# Editing a nanobody against a DUF4224 protein

The starting design is a 121-residue nanobody (VHH), and its target is a DUF4224 domain-containing protein from Acidithiobacillus, possibly just one domain of it. At the outset, the nanobody has no reliably predicted position on the target. All structures and outcomes here are model-based predictions, and none has been tested experimentally.

Target sequence: MQGQTTFITPEETEELTGYVRRPAQTRWLERHGFSFALTRSGRPIVLRAEMERHLLGNGHTITPTEDCPHWDRIA

Starting nanobody: QVQLQESGGGLVQAGGSLRLSCAASGTTFKVLAFGWYRQAPGKEREFVAAIPLSSYKVYADSVKGRFTISRDNAKNTVYLQMNSLKPEDTAVYYCAVTVRDPVSGSPPPYWGQGTQVTVSS

Folding the sequences together gives this model.
């Protein structure tokens, strides 16, 4: 699988947060400033684009447009 | 604090291959994501490839099918296998690292000092 779904998979959520249990995953996502939603069953769902934004820096997507990450741009 | 050490650059003829490595070291952080960027003379730094999670890889269109990113989490090391190199791939290649901090949010990425790749025709 290429992992190209709109939301990251449960397996990807476990790798991202470092937790298996949903309440711990949710607390981690809140603590680290991720935007996410909950299903009716309480499973956190995170957009793939949101994960990419957080892990690759502000303004970065699959294909960079005009911005490059720089140390001083974050301040 | 995270320190990055790139290696594997050099001079290669067009059609050849190189493998870049970038090792992250530091005290208490876990690496979440690795990325590679490059900057050619007179050009802005551009995205090449990233591996935000172990099973998820992202490539710039210009390198798809020729470059492969991989990681070794036990060594906190990212690799970029560059095949079918073209003169247009000539650049300084930089690795970038995002870490997981159990206390704070995701801090900004850390950057290496770069390794030169030169592809002669």
């Amino acid at each position: 699988m290429q992992g190209q779904t709109t939301f990251i998979t449960p397996e990807e959520t476990e790798e991202l947060t470092g937790y298996v249990r949903r309440p711990a995953q949710t607390r981690w996502l809140e603590r680290h400033g991720f935007s996410f939603a909950l299903t009716r069953s309480g499973r956190p769902i995170v957009l793939r684009a949101e994960m990419e934004r957080h892990l690759l820096g502000n303004g970065h997507t699959i294909t960079p447009t005009e911005d490059c990450p720089h140390w001083d741009r974050i301040a | 604090q995270v320190q990055l050490q790139e290696s594997g650059g050099g001079l290669v003829q067009a059609g050849g291959s190189l493998r870049l490595s970038c090792a992250a070291s530091g005290t208490t952080f876990k690496v979440l994501a690795f990325g590679w960027y490059r900057q050619a003379p007179g050009k802005e730094r551009e995205f090449v490839a990233a591996i935000p999670l172990s099973s998820y890889k992202v490539y710039a269109d210009s390198v798809k099918g020729r470059f492969t990113i991989s990681r070794d989490n036990a060594k906190n090391t990212v690799y970029l296998q560059m095949n079918s190199l073209k003169p247009e791939d000539t650049a300084v290649y930089y690795c970038a690292v995002t870490v997981r901090d159990p206390v704070s949010g995701s801090p900004p990425p850390y950057w290496g000092q770069g390794t030169q790749v030169t592809v002669s025709s």

Residues are numbered sequentially along each chain, not by an antibody scheme. Every edit is to the nanobody, whose binding loops are CDR1, CDR2 and CDR3. Each variant is compared with the parent sequence, the best design so far.

## p.Ser54Arg + p.Asp101Glu

Predicted binding to the target, given p.Ser54Arg + p.Asp101Glu, stays about level. The variant does take up a defined position. In CDR2, Arg54 lies against target Glu15, forming a salt bridge and a backbone hydrogen bond, while Glu101 in CDR3 makes a backbone hydrogen bond to target His32. These plausible contacts bring no clear advantage, and neither edit is kept.

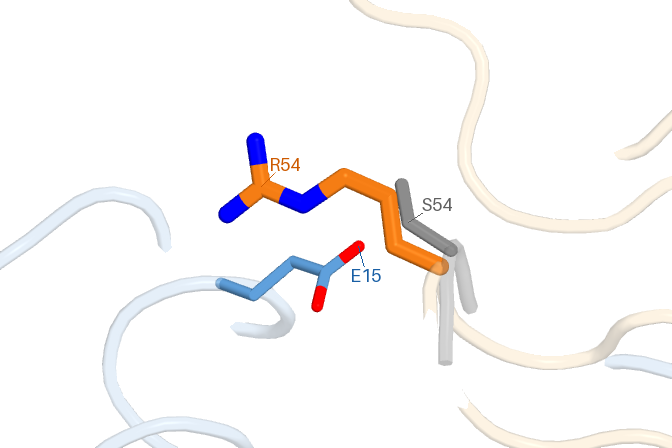
The p.Ser54Arg edit beside target Glu15, with the old side chain in gray, the new one in orange and the target in blue. Dashes in these pictures mark polar contacts in a single prediction; the discussion ignores those that don't recur across predictions.

## p.Leu53His

So, p.Leu53His versus the parent sequence: the variant is predicted to bind more weakly. A hydrophobic CDR2 side chain gives way to a more polar ring. Neither design docks reliably, so no particular contact explains the loss. Leu53 stays.

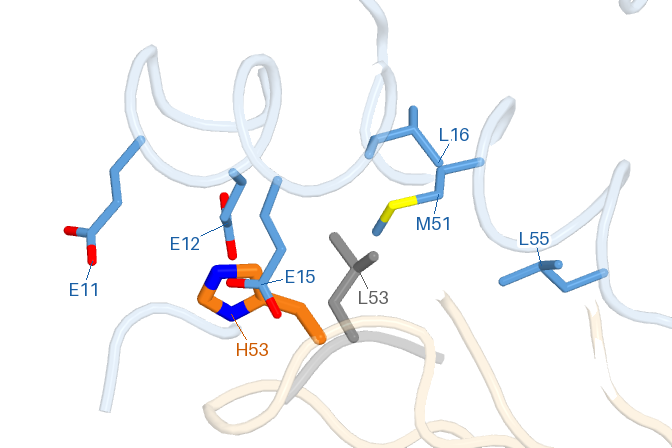
The p.Leu53His edit among target Glu12, Glu15, Leu16, Met51 and Leu55.

## p.Leu53Arg

Now, when it comes to p.Leu53Arg, modelled binding gets worse. The same position receives a long, positively charged side chain, and the nanobody's placement remains uncertain. A preference for nonpolar character is possible, though no dependable contacts show it. The edit is dropped.

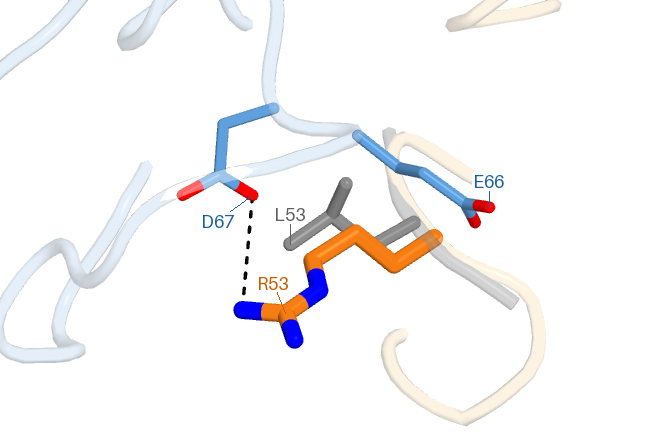
The p.Leu53Arg edit near target Glu66 and Asp67, with the parent overlaid on the variant's pose.

## p.Leu53Lys

With p.Leu53Lys, predicted binding drops, again without a settled docking position. Histidine, arginine and lysine all fare worse than leucine as single edits, which suggests that position 53 is better served by a hydrophobic side chain than by a polar or basic one. The parent sequence stands.

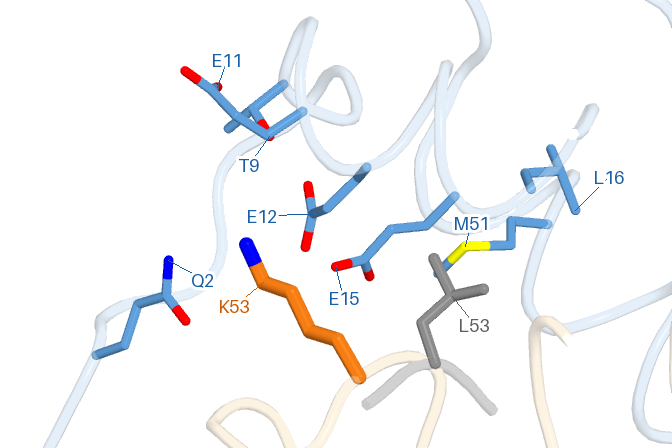
The p.Leu53Lys edit with target Glu11, Glu12, Glu15, Leu16 and Met51.

## p.Ser55Gly + p.Thr98Lys + p.Pro109Tyr

Against the parent sequence, p.Ser55Gly + p.Thr98Lys + p.Pro109Tyr is expected to bind more weakly. CDR2 gains a flexible glycine, while CDR3 gains a positive charge and an aromatic ring. With no trustworthy complex to inspect, the loss cannot be traced to any one edit, and all are discarded.

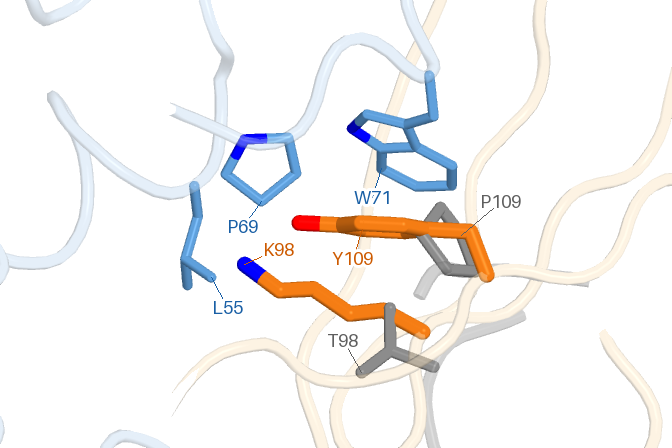
The p.Pro109Tyr and p.Thr98Lys edits near target Leu55, Pro69 and Trp71, with the parent overlaid on the variant's pose.

## p.Leu32Phe

As for p.Leu32Phe, computed binding stays roughly where it was. This CDR1 side chain becomes larger and aromatic but remains hydrophobic, and the docking is still unresolved. The extra bulk seems tolerated without being useful, so Leu32 remains.

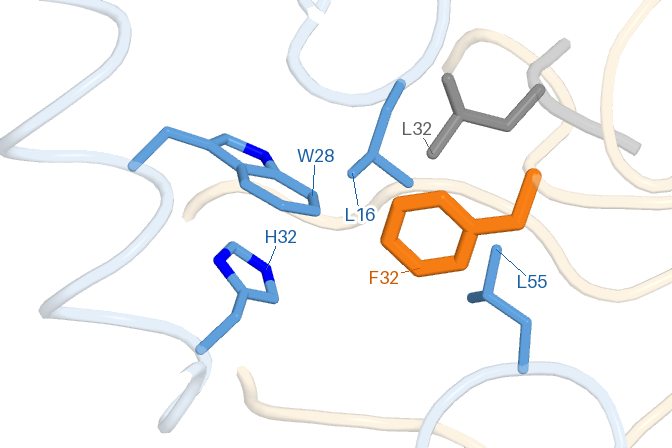
The p.Leu32Phe edit with target Leu16, Trp28, His32 and Leu55.

## p.Pro108Val

Predicted binding, given p.Pro108Val, rises sharply, and this variant becomes the parent sequence. Val108 in CDR3 makes no consistent contact with the target, so its own contacts do not explain the gain. Proline restricts the backbone, and replacing it may let the loop adopt a more suitable shape.

The nanobody now has a well-defined position. Its CDR2 lies against helical parts of the target, with Leu53 touching target Glu12, Glu15, Leu16, Met51 and Leu55. That partly hydrophobic setting fits the earlier preference for leucine. CDR3 reaches target Trp28 and His32.

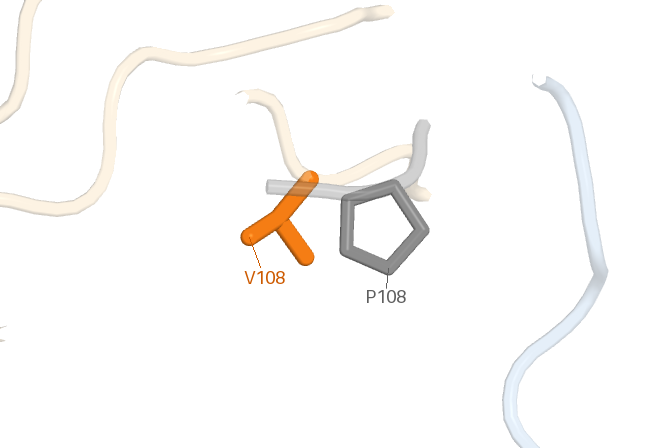
The p.Pro108Val edit, with the parent overlaid on the variant's pose and no target residue near enough to draw.

## p.Pro52Asp

So, p.Pro52Asp versus the new parent sequence: the variant is predicted to bind more weakly. Pro52 in CDR2 rests against target Met51 and Leu56. Aspartate keeps only the methionine contact and brings a negative charge close to target Glu52, so repulsion and poorer hydrophobic packing are likely causes.

The nanobody also shifts. Its Ser54 trades hydrogen bonds with target Glu15 for one with Glu12, its Leu53 leaves target Leu55, and its Arg100 meets target Gly18. The edit is not kept.

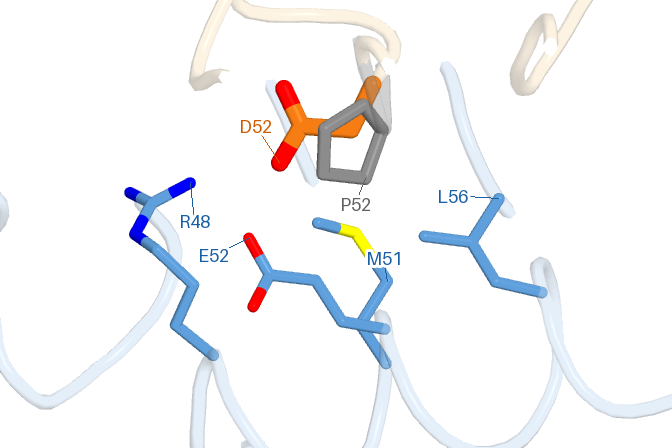
The p.Pro52Asp edit with target Arg48, Met51, Glu52 and Leu56.

## p.Tyr56Glu + p.Pro109Asp

When it comes to p.Tyr56Glu + p.Pro109Asp, modelled binding gets much worse. In the parent, Tyr56 of CDR2 lies across target Gly3, Gln4, Arg48, Met51 and Glu52 and hydrogen-bonds to the last of these, whereas Pro109 has no regular partner. The variant no longer docks reliably. Replacing a broad ring with an acid beside target Glu52 plausibly contributes, although the edits are not separated. Both are dropped.

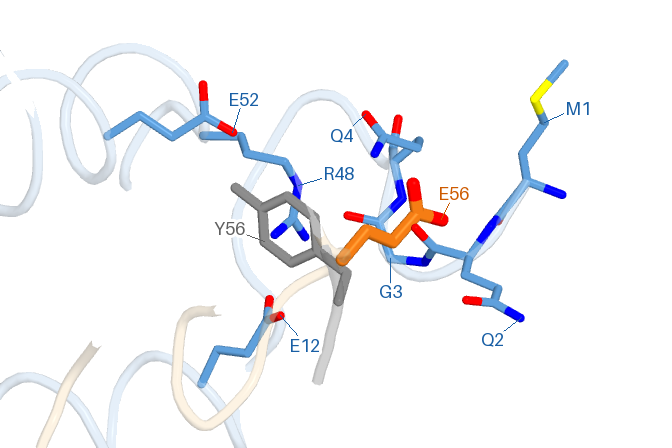
The p.Tyr56Glu edit, overlaid on the parent's pose, near target Gln4, Glu12, Arg48 and Glu52.

## p.Leu32Gly + p.Arg100Gly + p.Ser104Asp

Given p.Leu32Gly + p.Arg100Gly + p.Ser104Asp, predicted binding drops steeply. The parent's Leu32 touches target Leu55, and its Ser104 only grazes target His32. Its Arg100, in CDR3, rests on target Thr17 and hydrogen-bonds to the backbone of target Glu15 and Leu16. The glycines remove contacting side chains and probably loosen both loops, which may be why the variant finds no definite position. The parent sequence is retained.

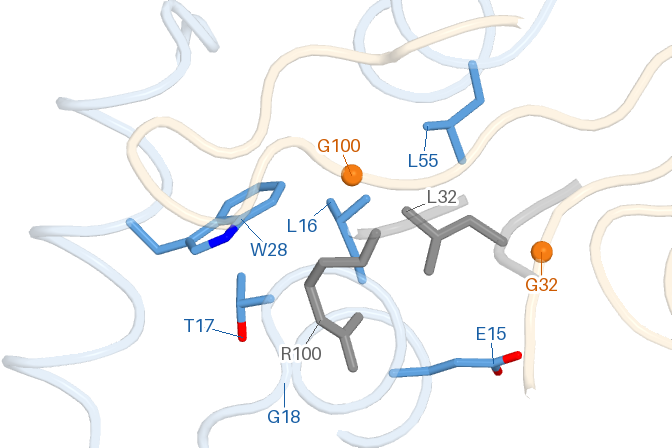
The p.Arg100Gly and p.Leu32Gly edits, overlaid on the parent's pose, near target Glu15, Leu16, Thr17 and Leu55.

## p.Leu53Lys + p.Ser54Asp + p.Pro109Gly

Compared with the parent sequence, p.Leu53Lys + p.Ser54Asp + p.Pro109Gly is expected to bind far more weakly. Lysine puts a charge where Leu53 meets target Leu16, Met51 and Leu55, and aspartate puts an acid where Ser54 hydrogen-bonds to target Glu15. Either mismatch could account for the loss of a reliable pose, as could extra CDR3 flexibility from Gly109. None of these edits carries forward.

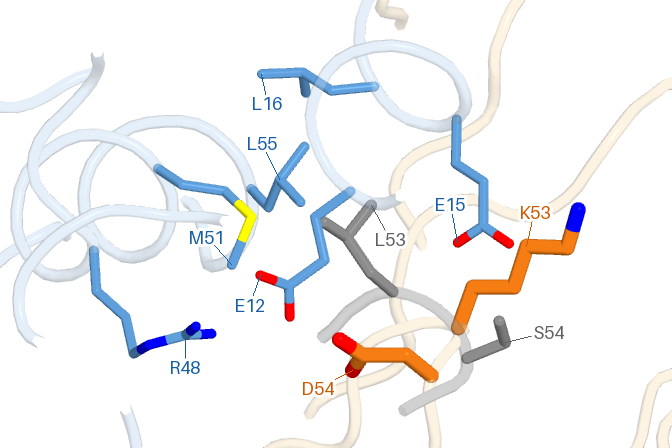
The p.Leu53Lys and p.Ser54Asp edits with target Glu12, Glu15, Leu16, Met51 and Leu55.

## p.Lys30His + p.Ala50Ser + p.Pro107Ile

Now, with p.Lys30His + p.Ala50Ser + p.Pro107Ile, computed binding gets worse. Position 30 in CDR1 only brushes target Glu15, before and after. Position 50 in CDR2 stays against target Leu56, but now offers it a polar hydroxyl. In CDR3, Ile107 keeps proline's contact with target Trp28 and exchanges target His32 for Phe34 and Leu55.

As the nanobody shifts, its Ser106 loses a hydrogen bond to target His32. That loss or the polarity of Ser50 may be responsible, and the variant is set aside.

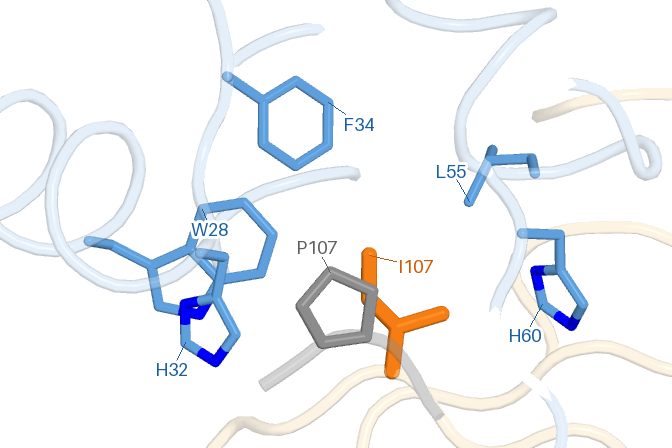
The p.Pro107Ile edit with target Trp28, His32, Phe34 and Leu55.

## p.Leu32Asn + p.Gly105Val

Predicted binding, given p.Leu32Asn + p.Gly105Val, falls a long way. Polar asparagine replaces the leucine that touches target Leu55. Valine may also restrict CDR3 where Gly105 makes a backbone hydrogen bond to target Trp28. The variant cannot be placed with confidence, and either edit could be the cause. Neither is kept.

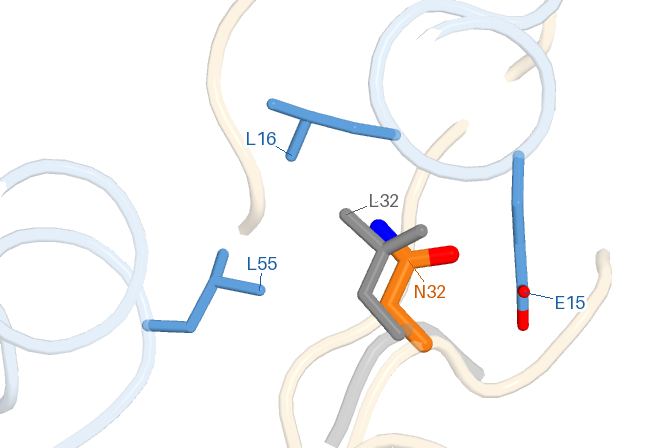
The p.Leu32Asn edit, overlaid on the parent's pose, near target Glu15, Leu16 and Leu55.

## p.Pro52Ile + p.Pro109His

So, p.Pro52Ile + p.Pro109His versus the parent sequence: the variant is predicted to bind more tightly. Ile52 preserves the contacts with target Met51 and Leu56 and also reaches target Glu52, without the charge that aspartate brings. His109, replacing a proline with no lasting contact, hydrogen-bonds to the backbone of target His54 and leans on target Leu55.

The nanobody moves, and its Leu53 loses touch with target Leu55. Both edits add contacts, so either may supply the gain. Both enter the parent sequence.

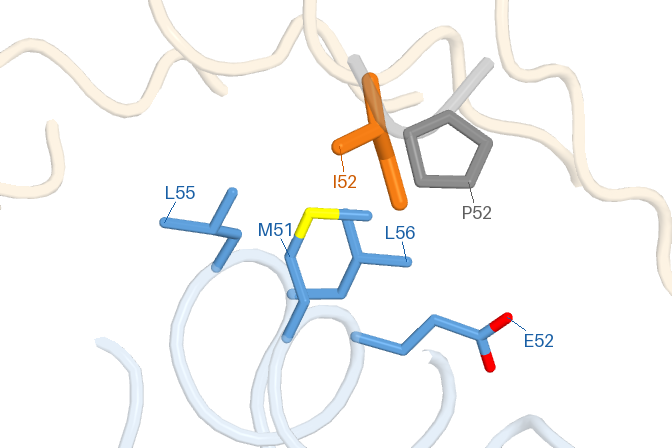
The p.Pro52Ile edit with target Met51, Glu52, Leu55 and Leu56.

## p.Arg100Glu + p.Pro107Ile + p.Val108Asn

When it comes to p.Arg100Glu + p.Pro107Ile + p.Val108Asn, modelled binding gets better. Glu100 gives up arginine's contacts with target Glu15, Leu16 and Thr17, but stays against target Trp28 and adds a hydrogen bond to it. Ile107 touches target Trp28 and His32, as proline does, and position 108 still has no steady partner.

In the shifted pose, the nanobody's Lys30 exchanges a salt bridge with target Glu15 for hydrogen bonds to the backbone of target Glu15 and Leu16, taking over arginine's role. The backbone hydrogen bond of its Gly105 moves from target Trp28 to His32, and its Ser106 loses its bond to that histidine. The benefit may lie in this rearrangement as a whole, and all three edits are carried forward.

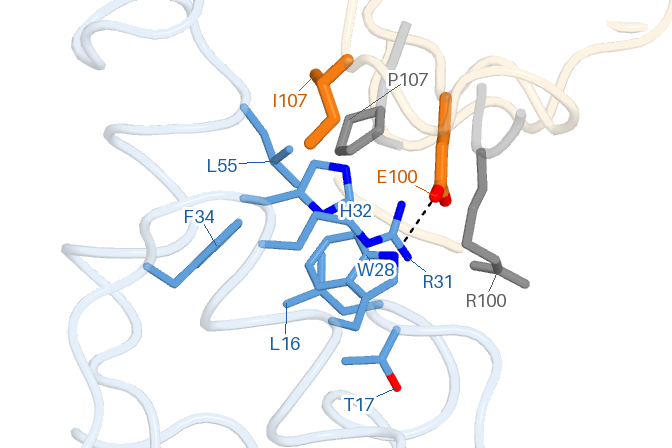
The p.Arg100Glu and p.Pro107Ile edits with target Leu16, Thr17, Trp28 and His32.

## p.Ser54Gly + p.Tyr56Thr + p.Glu100Arg

With p.Ser54Gly + p.Tyr56Thr + p.Glu100Arg, predicted binding drops. Gly54 keeps the backbone hydrogen bond to target Glu15 but lacks serine's side-chain bond. Thr56 merely skims the surface where tyrosine packs broadly and hydrogen-bonds to target Gln4 and Glu52.

Arg100 forgoes the hydrogen bond to target Trp28 and reclaims the backbone of target Glu15 and Leu16. The nanobody's Lys30 returns to its salt bridge, and its Leu32 gains contact with target Leu16. The thinner CDR2 interface probably contributes to the loss, and the parent sequence stands.

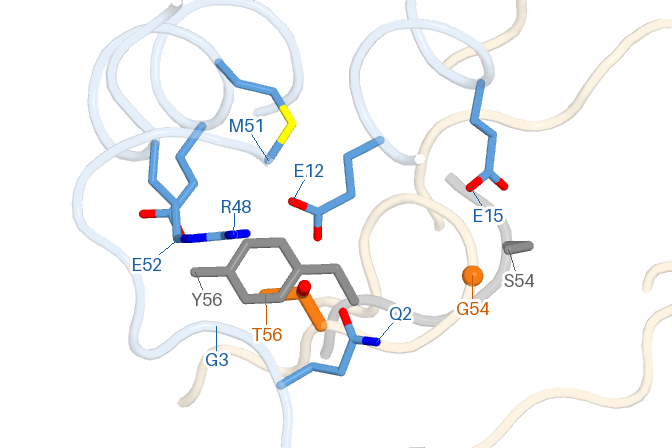
The p.Tyr56Thr and p.Ser54Gly edits with target Glu12, Glu15, Arg48, Met51 and Glu52.

## p.Tyr56Ser + p.Glu100Trp

Set against the parent sequence, p.Tyr56Ser + p.Glu100Trp is expected to bind more weakly. Ser56 hydrogen-bonds to target Arg48 but loses tyrosine's packing and its bonds to target Gln4 and Glu52. Trp100 touches target Trp28 without glutamate's hydrogen bond. The nanobody shifts, bringing its Val58 onto target Glu52 and breaking the bond from its Lys30 to the backbone of target Leu16. The new contacts apparently do not repay the losses, and both edits are dropped.

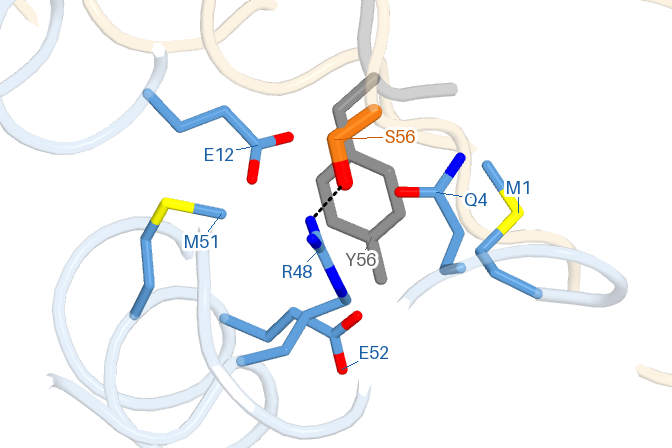
The p.Tyr56Ser edit with target Met1, Gln4, Arg48, Met51 and Glu52.

## p.Lys30His + p.Tyr56Ser + p.His109Tyr

As for p.Lys30His + p.Tyr56Ser + p.His109Tyr, computed binding gets worse. His30 loses lysine's hold on the backbone of target Glu15 and Leu16. Ser56 again replaces tyrosine's contacts with a hydrogen bond to target Arg48, and a shift again brings the nanobody's Val58 onto target Glu52.

His109, which in the current parent lies against target Ile62 and Trp71, gives way to a tyrosine that touches target Gly57 and bonds to the backbone of target His54. Losing Tyr56 is a recurring suspect, but any of the edits could matter. None is kept.

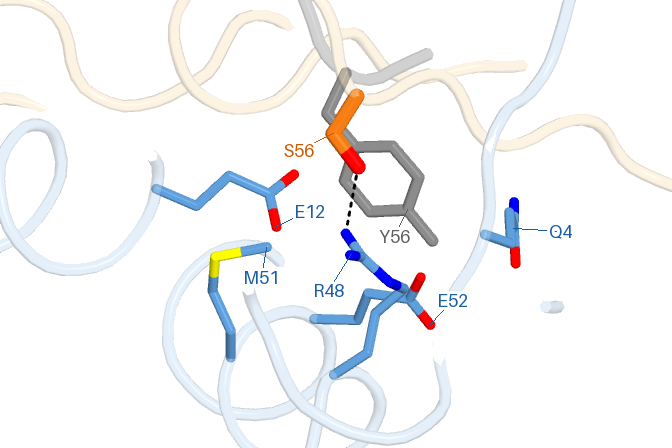
The p.Tyr56Ser edit with target Gln4, Glu12, Arg48, Met51 and Glu52.

## The resulting design

The best design overall is p.Pro52Ile + p.Arg100Glu + p.Pro107Ile + p.Pro108Asn + p.Pro109His relative to the start. It has a confidently modelled interface and is predicted to bind far better than the starting nanobody.

Its sequence: QVQLQESGGGLVQAGGSLRLSCAASGTTFKVLAFGWYRQAPGKEREFVAAIILSSYKVYADSVKGRFTISRDNAKNTVYLQMNSLKPEDTAVYYCAVTVEDPVSGSINHYWGQGTQVTVSS

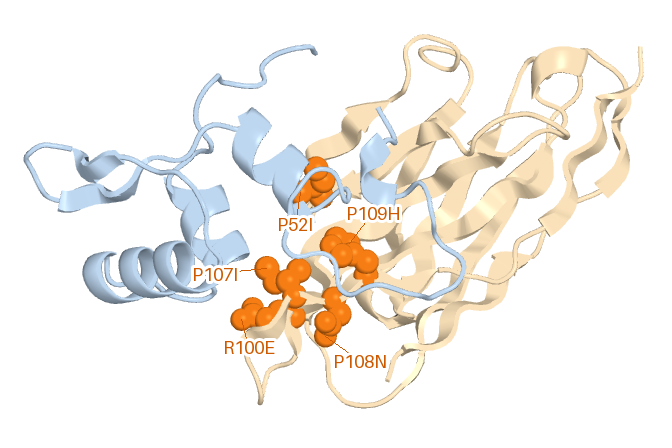
The whole complex, with the target in pale blue, the nanobody in pale orange and the side chains that differ from the start as orange spheres.

## What this target wants from a binder

The predictions favor hydrophobic cover for target Leu16, Met51, Leu55 and Leu56, supplied by the nanobody's Leu32, Ala50, Ile52 and Leu53. Its unedited framework also takes part: Tyr37 and Phe47 meet target Leu56, while Tyr37 and Trp111 join CDR3's Ala96 and His109 around target Trp71. At nanobody position 56, tyrosine appears preferred for combining a broad ring with hydrogen bonding, although every replacement comes with other edits.

Around this core, the favored design places hydrogen-bonding groups: Lys30 to the backbone of target Glu15 and Leu16, Ser54 to target Glu15, Thr98 to the backbone of target Leu55, Glu100 to target Trp28, and the Gly105 backbone to target His32. Its nonpolar Ile107 lies against target Trp28 and His32. Loop shape seems to matter too, since replacing the nanobody's Pro108 gives the largest predicted gain without a steady contact at that position.

The clearest things to avoid in the nanobody, judged from single edits, are proline at 108, aspartate at 52, and histidine, arginine or lysine at 53. With less certainty, because the edits come in groups, the predictions also disfavor glycine or asparagine at 32, histidine at 30, glycine or aspartate at 54, and small or acidic side chains at 56.